# Substitutions in a minibinder against an AhpD family protein

The target is an alkylhydroperoxidase AhpD family core domain-containing protein from Pseudomonadota.

Target sequence: MQTKPISAPQAAPEGYAALRSVETYVRNCGLPFSLIELVKMRASQINGCAYCLAMHSKDARKHGETEERLYLLNAWRESSLYTPAEKAALAWTETLTLMAQRGDAHPDFGFLRQHFSDKEIVDLTILIGMINLWNRYAVGLYSEQAIARAEAA

Starting minibinder: MTLEERIEDYKEDIEEAKEEVERFQSVAKNSKDEEVVAAAKFIVMMLHFRIDDLEFLKNRAEKELAEAEANQ

All structures are computed, and every statement about binding rests on a prediction, not a measurement.

## 1. E34L+F42V+F56Q

In the starting binder, the first parent, Glu34 rests on target Pro5, Phe56 on target Arg27, and Phe42 among target Tyr51, Tyr137, Ala138, Tyr142 and Ile147. The mutant is a poorer predicted binder and has no reliable pose. Valine may underfill the tyrosine-rich pocket, but the three effects cannot be separated.

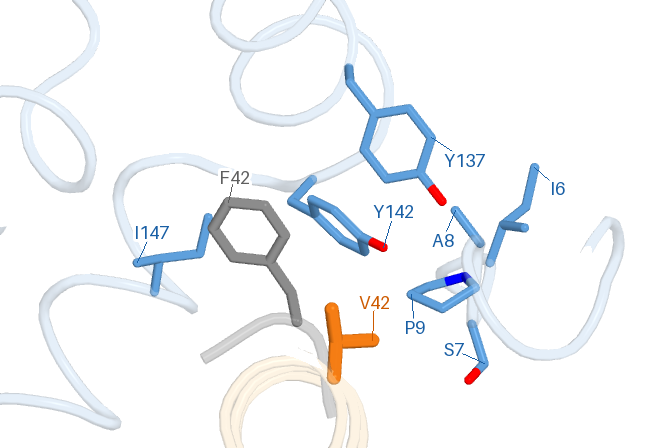
F42V near target Tyr137, Tyr142 and Ile147, with the old side chain gray, the new one orange and target residues blue. These views use one predicted model apiece and draw its polar contacts as dashes; the description keeps to bonds found in a majority of the models.

## 2. L54F

Leu54, in the binder's second helix, only grazes target His63. The substitution is predicted to strengthen binding, and this mutant becomes the parent. Phe54 lies against target Asp59 and His63, probably because its larger ring covers surface that leucine leaves open. Binder Arg50 also reaches target Met55, while binder Asp52 loses its salt bridge to target Arg20.

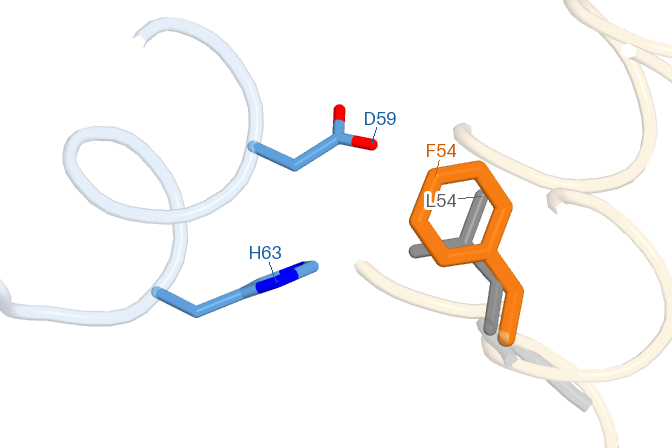
L54F beside target Asp59 and His63.

## 3. D33W+M45I

Asp33, in the binder's loop, pairs with target Arg149, and Met45 sits against target Pro9, Tyr16, Trp134 and Tyr137. Together the substitutions are predicted to be strongly deleterious. No dependable pose emerges, so neither the loss of charge nor the change in side-chain shape can be singled out.

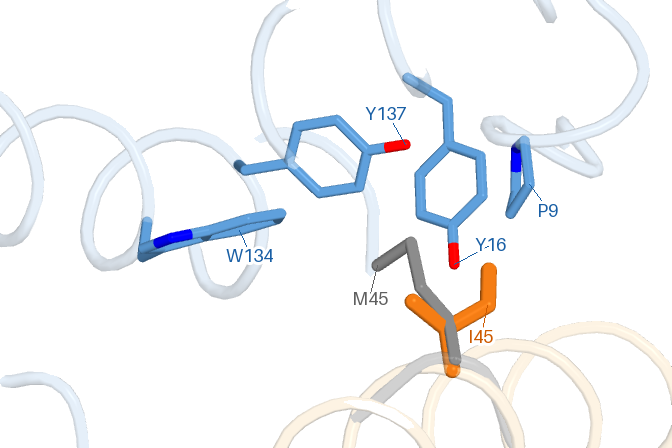
M45I laid onto the parent's pose, near target Pro9, Tyr16, Trp134 and Tyr137.

## 4. D53W

Binder Asp53 forms a salt bridge with target Arg27 and touches Phe33, but lies close to the target's acidic Glu23 and Glu37. Tryptophan is predicted to weaken binding. It packs against Arg27 and Phe33, so the lost charge pairing apparently outweighs both the added bulk and the relief from repulsion.

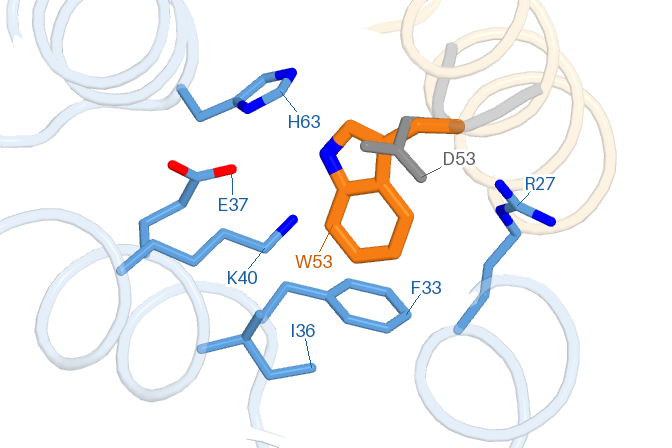
D53W with target Arg27, Phe33 and Glu37.

## 5. A40S+R50Q+F54H

Binder Ala40 brushes target Ala150, Arg50 contacts target Met55 and pairs with Asp59, and Phe54 covers target Asp59 and His63. This combination is predicted to diminish binding. Ser40 remains peripheral, Gln50 offers Asp59 only a neutral hydrogen bond, and His54 scarcely reaches either partner. Weaker contacts at 50, 54 or both are the likely cause.

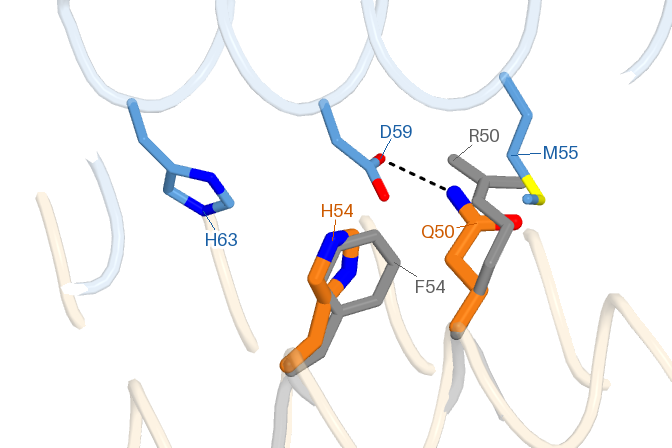
R50Q and F54H facing target Met55, Asp59 and His63.

## 6. Y10L+R23I+E35V

Binder Tyr10 touches target His63, Arg23 hydrogen-bonds to the backbone of target Glu151, and Glu35 contacts target Pro5 and pairs with Arg149. The result is a poorer predicted binder. Leu10 keeps its partner, Ile23 has no lasting contact, and Val35 lies against target Pro5, Ala146 and Arg149. The nonpolar packing seems not to repay the lost hydrogen bond and salt bridge.

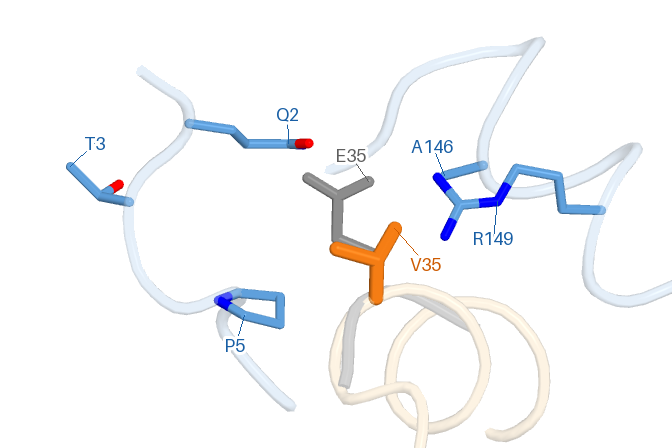
E35V near target Pro5, Ala146 and Arg149.

## 7. R50K

Binder Arg50 lies on target Met55 and pairs with Asp59, close to the target's positive Lys58. Although conservative, the substitution is predicted to be deleterious. Lys50 keeps the salt bridge and remains near Lys58, but leaves Met55. This suggests that arginine's broad guanidinium group supplies packing as well as charge.

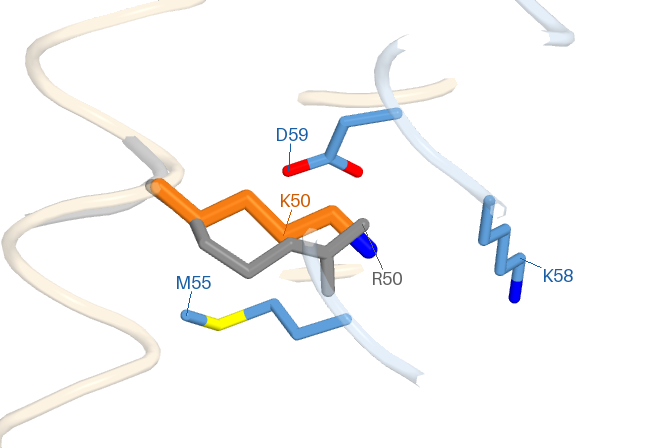
R50K with target Met55, Lys58 and Asp59.

## 8. K41D+F49W

Binder Lys41 makes only glancing contact with target Ser7 and Gln10, while Phe49 rests on target Tyr16, Arg20, Glu23 and Trp134. The pair is predicted to boost binding and is carried forward. Asp41 hydrogen-bonds to Ser7 and Gln10 and touches target Pro9. Trp49 keeps Glu23 and Trp134 but exchanges the others for target Lys40, Met55, His56 and Met130. The short carboxylate's hydrogen bonds, the larger ring's reach, or both could account for the gain.

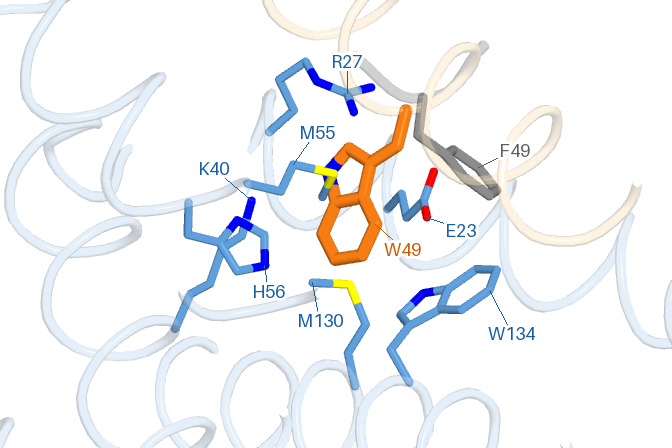
F49W among target Glu23, Lys40, Met55, His56, Met130 and Trp134.

## 9. F56V

Binder Phe56 lies across target Arg27 and Phe33. Valine is predicted to weaken binding sharply. It retains only Arg27, and binder Trp49 slips from target Met130. A short, branched side chain probably cannot replace a flat ring against arginine, and it also suits a helix less well.

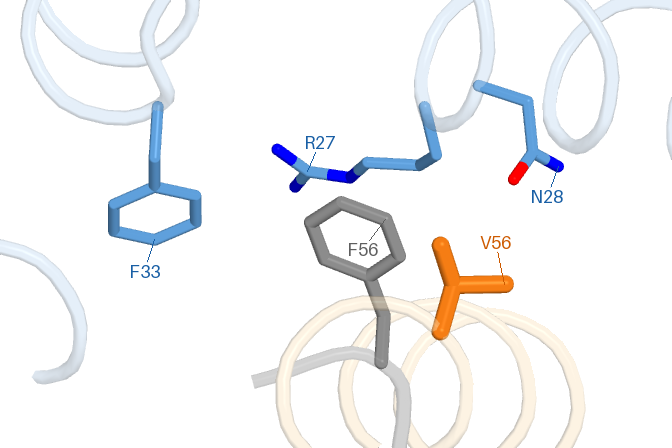
F56V near target Arg27, Asn28 and Phe33.

## 10. A38R+D52E

Binder Ala38 sits against target Pro5, and Asp52 pairs with target Arg20 near the like-charged Glu23. The mutant is a much poorer predicted binder, and its pose is uncertain. Arginine may be too large for the space alanine occupies, although the longer acid at 52 could also contribute.

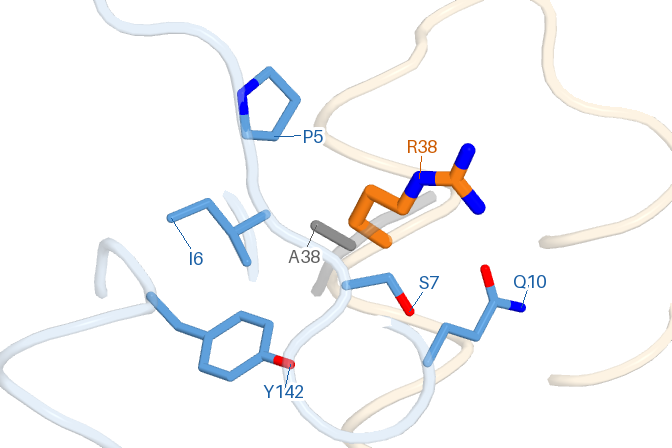
A38R near target Pro5, Ser7 and Tyr142.

## 11. D9S+D13A+W49F

In the binder's first helix, Asp9 has no persistent contact and Asp13 pairs with target Lys62. Trp49 occupies the site bounded by target Glu23, Met55 and Trp134. These substitutions are predicted to be beneficial, giving a new parent.

Ser9 hydrogen-bonds to the Lys62 backbone, Ala13 packs against that residue, and Phe49 recovers its original partners. Binder Glu12 and Glu16 now form salt bridges with target Lys62 and Lys58, respectively. Removing the aspartates may let the first helix settle better against the lysines, though no single change can be credited. Tryptophan at 49 is evidently dispensable in this setting.

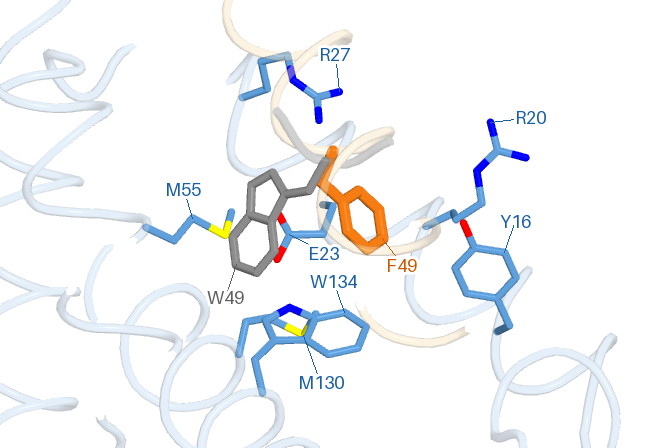
W49F with target Tyr16, Arg20, Glu23 and Trp134.

## 12. E16V

Binder Glu16 pairs with target Lys58. Its replacement is predicted to be neutral, so the parent stands. Val16 makes no sustained contact, which suggests that this salt bridge adds little, perhaps because water competes for both charges.

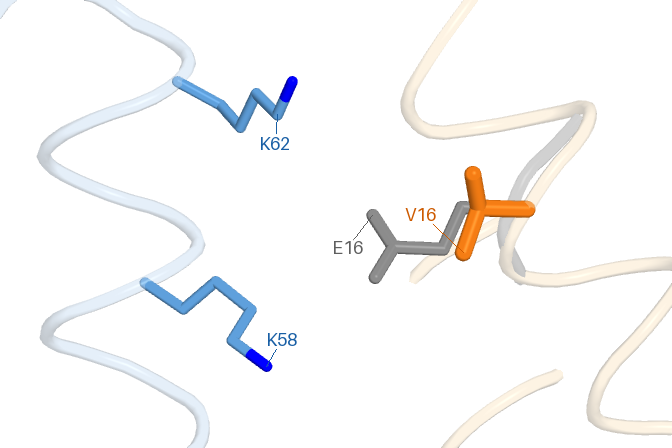
E16V near target Lys58 and Lys62.

## 13. F56H

Binder Phe56 now rests on target Arg27 and Asn28. Predicted binding is essentially unchanged with histidine, and Phe56 is kept. His56 packs against Arg27 and hydrogen-bonds to its backbone. Set beside the valine result, this suggests that a flat ring matters more here than hydrophobicity alone.

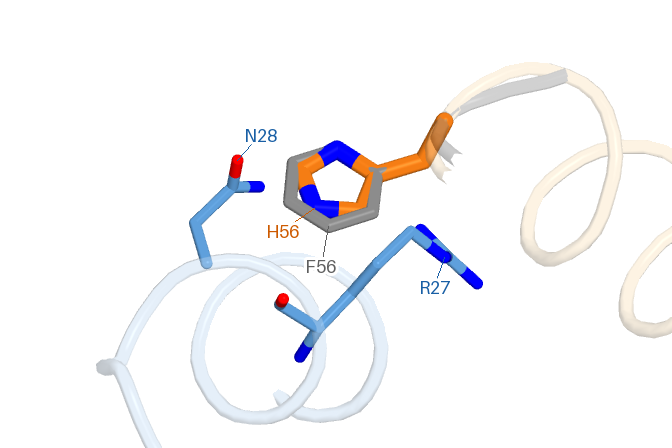
F56H beside target Arg27 and Asn28.

## 14. S9T+D52F

Binder Ser9 hydrogen-bonds to the backbone of target Lys62, and Asp52 touches target Arg27. The pair is predicted to diminish binding greatly. Thr9 touches Lys62 without the hydrogen bond, and binder Glu12 loses its salt bridge to that lysine. Phe52 packs against target Thr24 and Arg27, but this apparently cannot offset the looser hold on Lys62, the removal of an acid near arginine, or both.

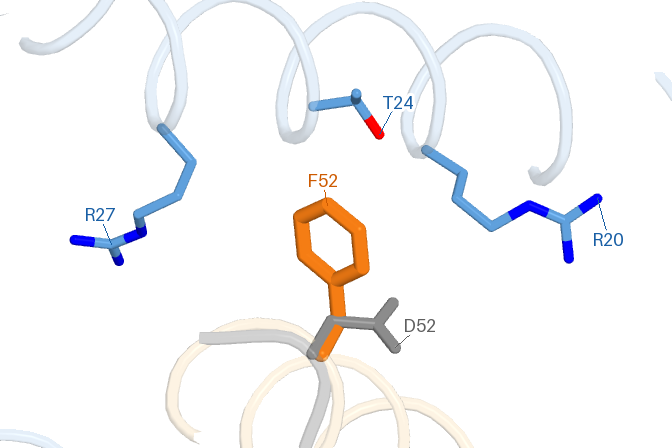
D52F near target Arg20, Thr24 and Arg27.

## 15. M45I

Binder Met45 contacts target Pro9, Tyr16, Trp134 and Tyr137. On its own, the substitution is predicted to be neutral and is not adopted. Ile45 keeps only Pro9 and Tyr16, while binder Phe42 regains target Ile147, possibly compensating. This tolerance points to D33W as the likelier problem in mutant 3, although the parents differ.

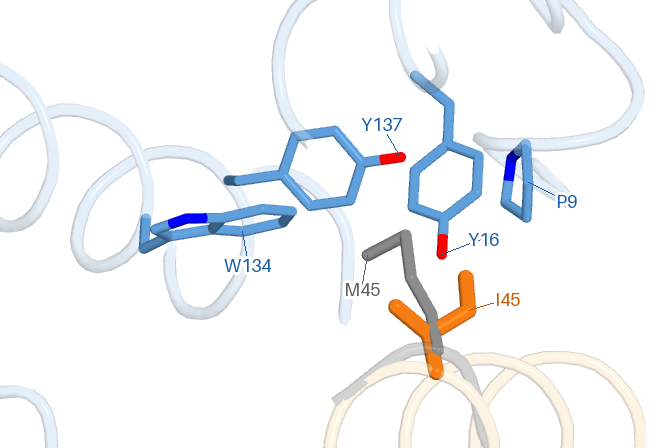
M45I with target Pro9, Tyr16, Trp134 and Tyr137.

## 16. A13S+D53N

Binder Ala13 packs against target Lys62, while Asp53 pairs with target Arg27 and touches Phe33. A far poorer predicted binder results. Ser13 hardly meets Lys62, Asn53 keeps only a hydrogen bond to Arg27, and binder Glu12 and Glu16 lose their salt bridges. As with D53W, losing the charge at 53 probably hurts, but the loosened first helix may share the cost.

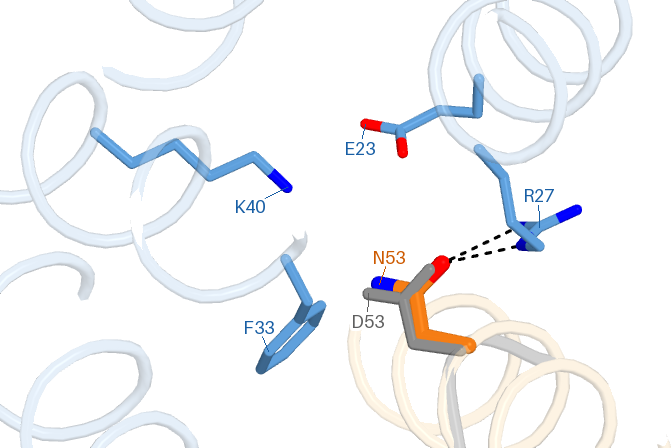
D53N near target Glu23, Arg27, Phe33 and Lys40.

## 17. D52G+F54L

Binder Asp52 touches target Arg27, and Phe54 lies on target Asp59 and Lys62. The substitutions are predicted to weaken binding severely. Gly52 is almost out of contact, Leu54 has no stable partner, and binder Ser9, Tyr10 and Glu12 lose contacts with target Lys62 and His63. Phe54 may help seat the first helix, though glycine could also destabilize the second.

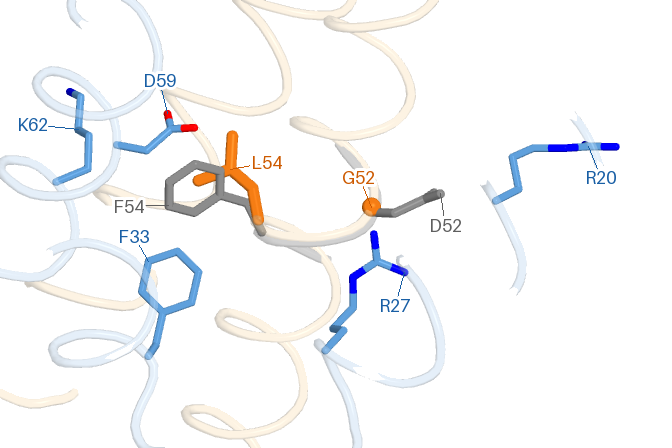
F54L and D52G with target Arg27, Asp59 and Lys62.

## Final design and target preferences

Mutant 11 is the best design. It differs from the start by D9S+D13A+K41D+L54F and is a far better predicted binder, with a confidently modelled interface.

Final sequence: MTLEERIESYKEAIEEAKEEVERFQSVAKNSKDEEVVAAADFIVMMLHFRIDDFEFLKNRAEKELAEAEANQ

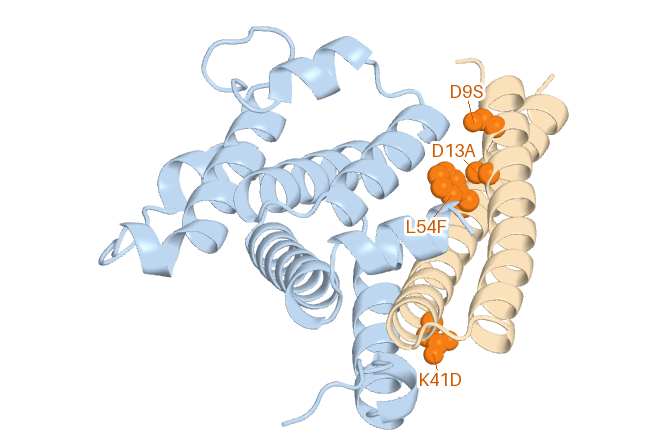
The final complex, with the target pale blue, the binder pale orange and side chains that differ from the start shown as orange spheres.

The predictions favor a second helix that presents binder Phe42, Met45, Met46 and Phe49 to the target's aromatic and nonpolar surface, including Tyr16, Tyr51, Trp134 and Tyr137. Binder position 45 tolerates isoleucine, and both phenylalanine and tryptophan at 49 appear in improved mutants. Single substitutions give the clearest guidance: phenylalanine at 54 over target Asp59, arginine at 50 for target Met55 and Asp59, and both an acid at 53 and a flat ring at 56 for target Arg27.

Evidence from combined substitutions is less direct. It favors small binder residues, Ser9 and Ala13, against target Lys62, and Asp41 beside target Ser7 and Gln10. It also supports keeping Ala38 small, retaining Asp52, and leaving Asp33 and Glu35 paired with target Arg149. The predictions argue against shrinking the rings at 54 and 56 to aliphatic side chains, and against trading the charge pairs at target Arg27 and Arg149 for nonpolar contact, whereas the salt bridge from binder Glu16 appears expendable.